# A helical minibinder against a B12-binding domain

The target is a B12-binding domain-containing protein from Amycolatopsis, or possibly one domain of it. The site spans two helices and the neighbouring strands and loops, with small nonpolar patches set among charged side chains.

Target sequence: MLVVEFGKPDPAAVALGRALRDDGMEVVHAGPLDTIEQILRTAEQEDPDAVAVLGERPPPDLEQALDPVRVVPVDAGTTPEKAAERLRGGRSHTAGAPSDRVR

Starting 72-residue binder: MKFREFRTEVNRLINRLLDAGSAEEARRIAGELKELQREFRDLEADSPGVIDLRRRIDYYYDRTQADPGLLR

Computed backbone of the complex, before any changes:
Amino acid sequence: MLVVEFGKPDPAAVALGRALRDDGMEVVHAGPLDTIEQILRTAEQEDPDAVAVLGERPPPDLEQALDPVRVVPVDAGTTPEKAAERLRGGRSHTAGAPSDRVR
Amino acid sequence: MKFREFRTEVNRLINRLLDAGSAEEARRIAGELKELQREFRDLEADSPGVIDLRRRIDYYYDRTQADPGLLR
């Protein structure tokens, strides 16, 4: 997982990274990046499963440029726990689809 | 290969920094980031990847010195 603070620092990035590591994920903190080119270059270097974007909302061009790597915007109102769930995006189990292959 | 080693160590130290339990520990790890940057100072200075990693180090180092509370 790559964590990017787009356009400005975002204090939630630290809490998100901690939540993701607690969930067993490998996290890379890119810090603040200002341009799509910086993000693309970082993703090429780190080869992440997905990119979490905090700070300013990413433009649609970013999602297109990172395809097939997922881009997950994390708005200021999103808790680190909810953001981590979205970043688990391998579509593990959530409510409704019973786990343990329960359902 | 030397770039990949630099990148891997930078990322590892940043994660340790952000998991630090005290401001003193955070400052110590930030110092390790600057030492790592000096150790790899012979990497291609105009390489965009190297520039990105050096900037990343500088950001976390400066934030730790000025306001470690944002790193918690």

All structures and effects described here are model predictions, untested by experiment.

Binder helix 1 runs from target Q45 and E46, across the V27–H29 strand, to target R18 and R21. Binder helix 3 faces target R41 and the A30–P32 loop. Each mutant is built on the incumbent, the best design so far, and compared with it. Mutations arrive in threes, so their individual roles can only be inferred.

## Helix 1 and the tail, around target V14 and R18

The first mutant combines A20S, L70Y and R72N. Binder A20 has no stable contact, while tail residues L70 and R72 graze target V14 and R18, respectively. The mutant ranks better and becomes the incumbent, carrying all three mutations forward. Y70 now rests against target V14, S20 brushes target R18, and N72 is free. Fuller coverage of the valine by an aromatic ring is a plausible reason.

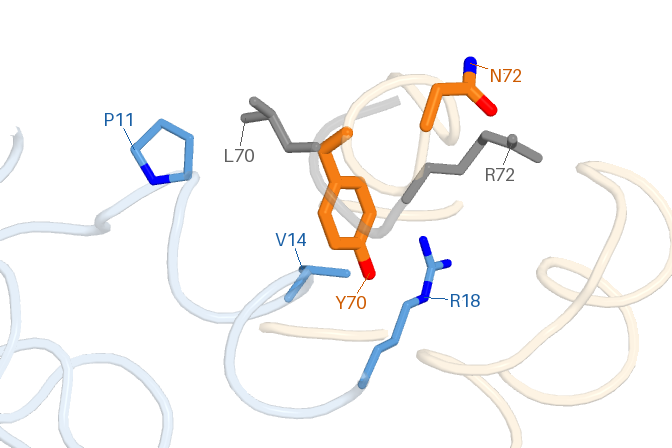
L70Y and R72N near target P11, V14 and R18, with old side chains gray, new ones orange and target residues blue. In every panel, a dashed line is a polar contact in that particular model; a bond that most other predictions lack is treated as absent in the text.

Next come L18S, R56M and L71D. Binder L18 lies against target H29, and both it and L71 hydrogen-bond through their backbones to target R18. Binder R56 contacts target A30 and forms a salt bridge with E46. This set is predicted to weaken binding greatly. The binder can no longer be placed reliably, so there are no new contacts to read, though losing two leucines may cost hydrophobic burial.

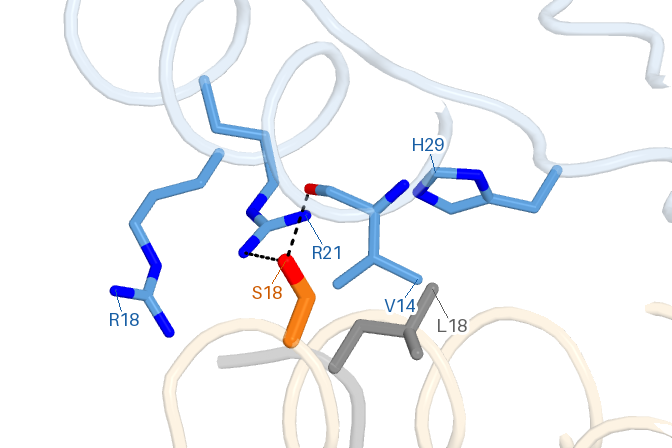
L18S among target V14, R18, R21 and H29.

R7Q, L18A and Y59F alter the arginine that engages target Q45 and E46, the leucine on target H29, and the tyrosine on target P32. The mutant ranks far worse. Q7 keeps hydrogen bonds but lacks the salt bridge, A18 keeps only its backbone bond, and F59 touches target P9 and P32. The missing charge and the shortened side chain at 18 are both likely costs.

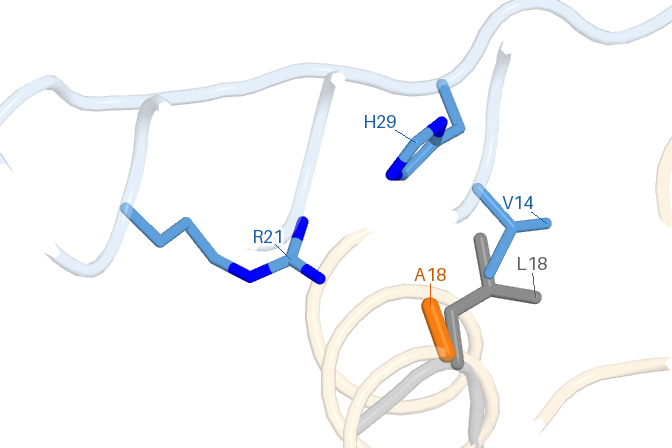
L18A beside target V14, R21 and H29.

L18F enlarges the residue on target H29, accompanied by R55Q and R63L. Binder R55 pairs with target D34, and R63 just reaches target E5. The combination comes out far behind in the prediction. F18 covers target V14 and H29, Q55 only skims target Q38, and L63 has no lasting partner. The added ring contact apparently cannot repay the lost salt bridge, or the ring itself fits poorly.

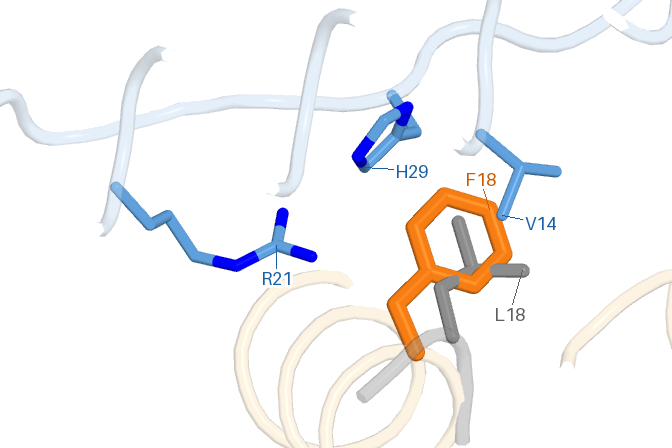
L18F with target V14, R21 and H29.

## Across the central strand and its flanks

In the D19E, R56L and Y60R mutant, the original contacts are binder D19 with target R21, R56 with target A30 and E46, and Y60 with target G31. These mutations are expected to reduce affinity sharply. E19 preserves its salt bridge and R60 gains one with target E5, while L56 retains only the A30 contact. Position 56 may need a polar tip, and a flat ring may suit the exposed backbone at G31 better than arginine does.

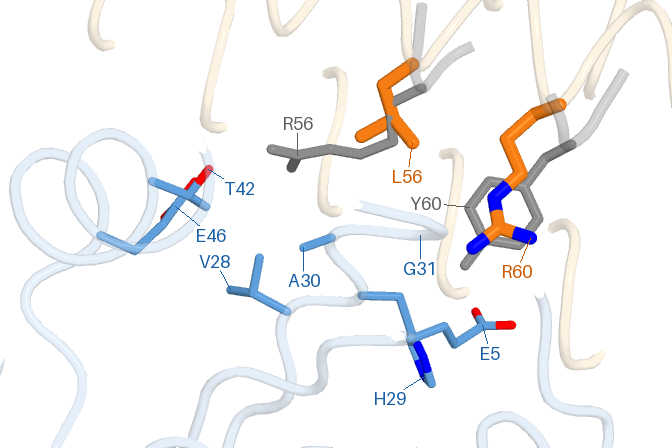
R56L and Y60R near target E5, A30, G31 and E46.

L18V, Y70F and L71V change the binder's cover for target H29 and V14 and the residues whose backbones hold target R18. The mutant ranks worse. All those contacts survive, V18 also touches target V14, and binder D19 gains a salt bridge to target R18. The contacts do not explain this loss.

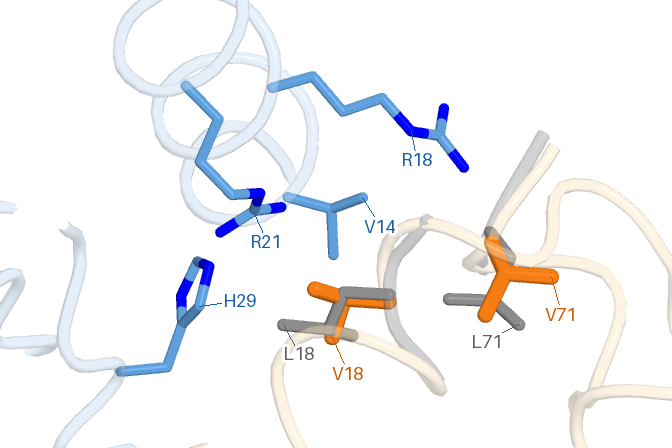
L18V and L71V around target V14, R18, R21 and H29.

The next mutant carries I14Y, G49N and Y70V. Binder I14 grazes target H29, G49 lightly meets target R41 and Q45, and Y70 covers target V14. Together they are expected to hurt considerably. Y14 hydrogen-bonds to H29, N49 does so to R41 and Q45, and V70 stays on the valine. However, binder L18 shifts from H29 toward target G17, R21 and V27, and Y60 leaves target G31. The bulky tyrosine may displace its neighbour, a cost that new hydrogen bonds need not offset.

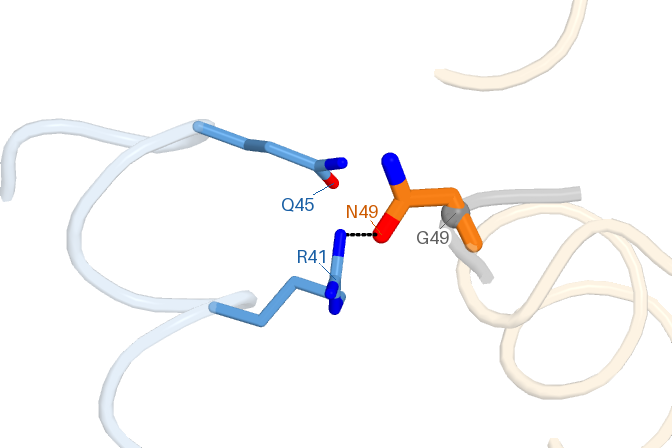
G49N facing target R41 and Q45.

N15D joins L18G and Y60R. Binder N15 hydrogen-bonds to target R21 and the V27 backbone, while L18 and Y60 cover target H29 and G31. Predicted binding weakens severely, and no dependable binding arrangement emerges. Possible causes include the loss of asparagine's hydrogen-bond donor and the introduction of glycine, which offers no side chain and tends to loosen helices.

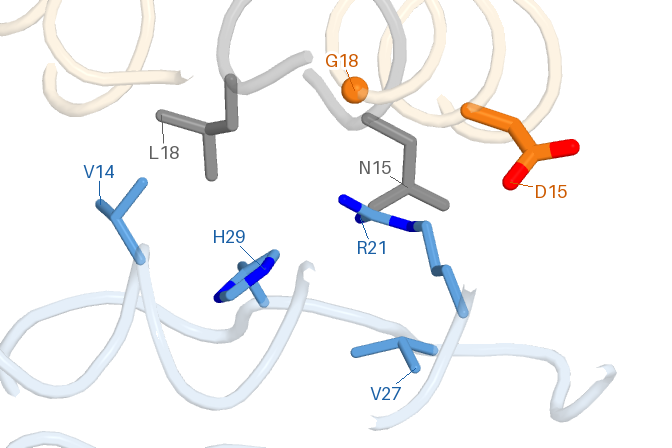
N15D and L18G opposite target V14, R21, V27 and H29.

## Helix 3, from target P32 to Q45

G49S, at the glycine beside target R41 and Q45, comes with R55Q and R63L, at the arginines facing target D34 and E5. This mutant comes out behind in the prediction. S49 hydrogen-bonds to Q45, but the D34 salt bridge disappears, and binder R56 moves from target E46 to the A30 backbone. Losing the D34 pairing is a likely cost. The same arginine mutations fare worse alongside L18F, suggesting that G49S is the more favorable companion.

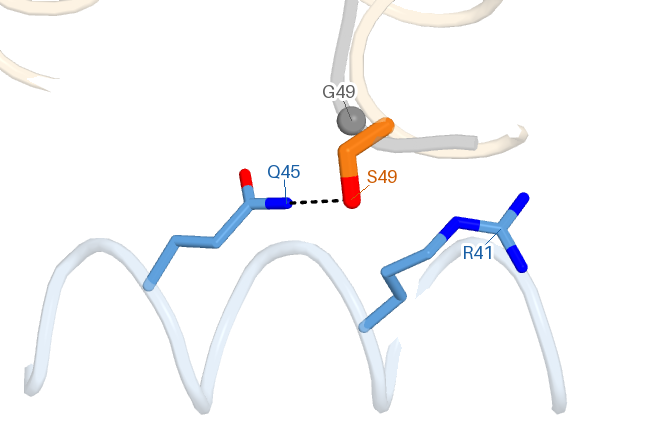
G49S next to target R41 and Q45.

L18F, G49D and R55Q again change the residues on target H29, near R41 and Q45, and paired with D34. The set is expected to reduce affinity. D49 forms a salt bridge with target R41 and F18 covers target V14 and H29, but Q55 gives up D34, and binder R56 again trades E46 for the A30 backbone. The new charge pair may soften the loss relative to the earlier L18F mutant, although this one also retains binder R63.

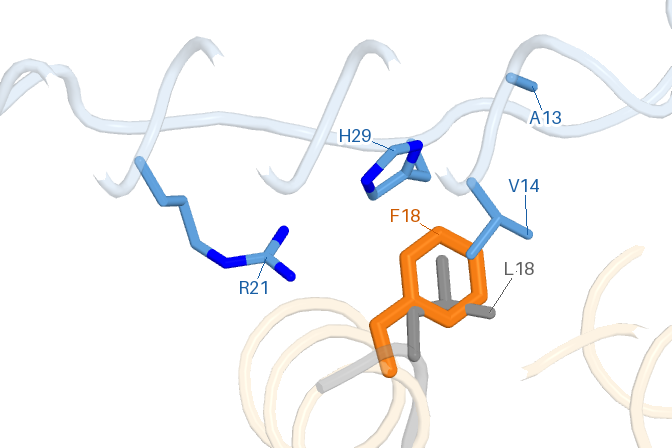
L18F amid target A13, V14, R21 and H29.

With D19E, R55E and Y59R, the residues replaced are the partners of target R21, D34 and P32. The result ranks worse. E19 keeps its salt bridge and R59 hydrogen-bonds to the P32 backbone, but E55 merely brushes target Q38. Binder P48 and L71 also lose their contacts with target R41 and R18. An acid near target D34 probably replaces attraction with repulsion.

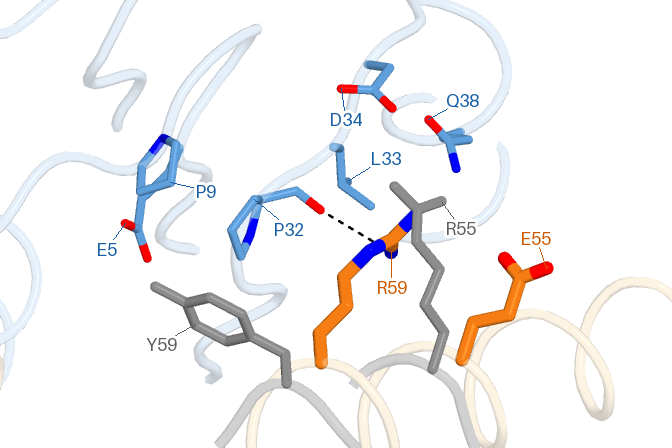
Y59R and R55E near target P9, P32, D34 and Q38.

P48Y, R56I and Y59V replace the proline against target R41, the arginine at A30 and E46, and the ring on P32. A large reduction in affinity is expected. Y48 finds no stable partner, I56 lies on target A30 and G31, and V59 still meets P32. As with leucine, a nonpolar residue at 56 keeps surface contact but cannot make side-chain hydrogen bonds, which may contribute.

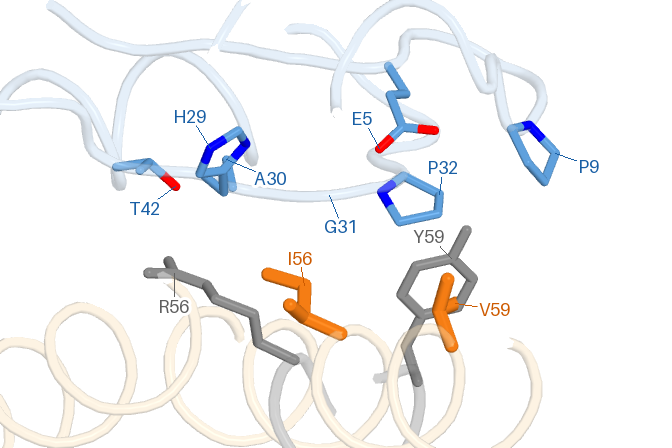
R56I and Y59V along target H29, A30, G31 and P32.

## Both helices and the tail

I14V, G49S and L71F come next. Binder I14 and G49 make only glancing contacts, with target H29 and with R41 and Q45, while the L71 backbone bonds to target R18. The mutant is predicted to strengthen binding and becomes the incumbent, with all three mutations kept. Binder V14 settles against H29, S49 hydrogen-bonds to Q45, and F71 covers target V14 while keeping its backbone bond. Binder Y70 moves over to target P11, and Y59 adds target P9. Broader nonpolar coverage and the serine's bond may share the credit. Binder R56 exchanges target E46 for the A30 backbone here too, so that particular salt bridge appears dispensable.

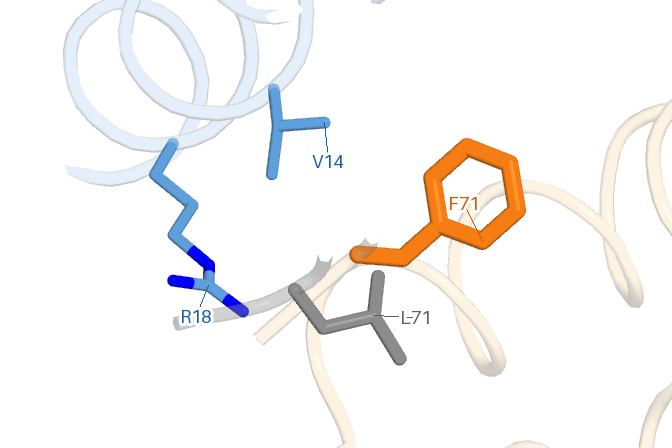
L71F beside target V14 and R18.

On this background, N11E, D52E and Y59V alter binder N11, which touches target V28 and hydrogen-bonds to E46, D52, which pairs with target R41, and Y59, which covers target P9 and P32. The mutant ranks far worse, and its position on the target is uncertain. Repulsion between the new E11 and target E46 is a reasonable suspect, though no contacts confirm it.

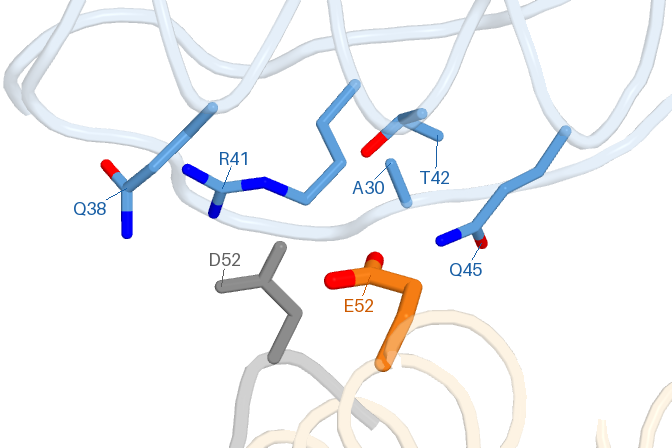
D52E near target Q38, R41, T42 and Q45.

Another mutant combines L18F, R55P and R63L. Binder L18 now covers target V14 and H29, R55 pairs with target D34, and R63 grazes target P9. It comes out far behind in the prediction. F18 adds target A13, but P55 and L63 make no lasting contact, binder F3 and S49 release target Q45, and P48 leaves target R41. Proline probably distorts helix 3 besides removing the charge.

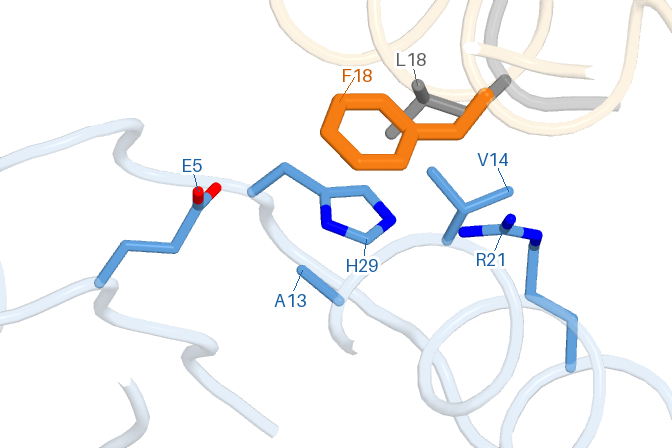
L18F shown with target A13, V14, R21 and H29.

L18F and R55Q change the same leucine and arginine, this time with A26I in helix 2, where alanine has no stable target contact. These mutations are expected to hurt greatly. F18 touches target V14, R21 and H29 but loses its backbone bond to R18. Q55 hydrogen-bonds to target Q38 instead of pairing with D34, and I26 stays off the interface. Either lost interaction could matter, as could crowding within the binder.

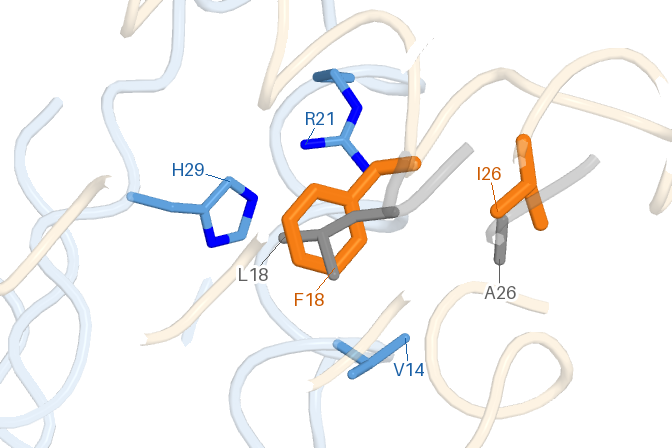
L18F and A26I, with target V14, R21 and H29.

## What the target asks of a binder

The best design carries I14V, A20S, G49S, L70Y, L71F and R72N. It ranks far better than the start, and its interface is predicted with confidence.

Final sequence: MKFREFRTEVNRLVNRLLDSGSAEEARRIAGELKELQREFRDLEADSPSVIDLRRRIDYYYDRTQADPGYFN

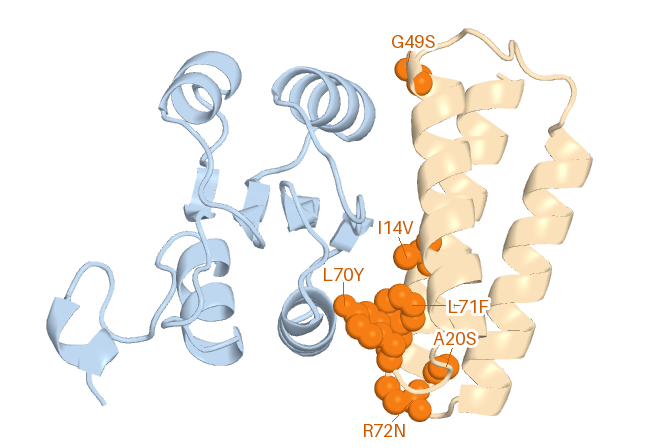
The final complex, with the target pale blue, the binder pale orange and side chains that differ from the start as orange spheres.

On binder helix 1, the predictions favor moderate aliphatic side chains, V14 and L18, over target H29. Polar partners flank them: binder R7 and N11 for target E46, N15 for target R21 and the V27 backbone, and D19 for R21. Every mutant replacing L18, whether with something smaller or larger, ranks worse, although none changes it alone.

On helix 3, they favor a small hydrogen-bonding residue at 49 for target Q45, an acid at 52 for target R41, and arginines at 55 and 56 for target D34 and the A30 backbone or E46. Aromatic rings at binder 59 and 60 suit target P9, P32 and G31, while those at 70 and 71 suit target P11 and V14.

The predictions disfavor combinations that remove the positive charge at binder 55, make 56 nonpolar, put acids at 11 or 15, or crowd 14 and 18 with rings. Extra contacts are most promising where they leave these existing pairings in place.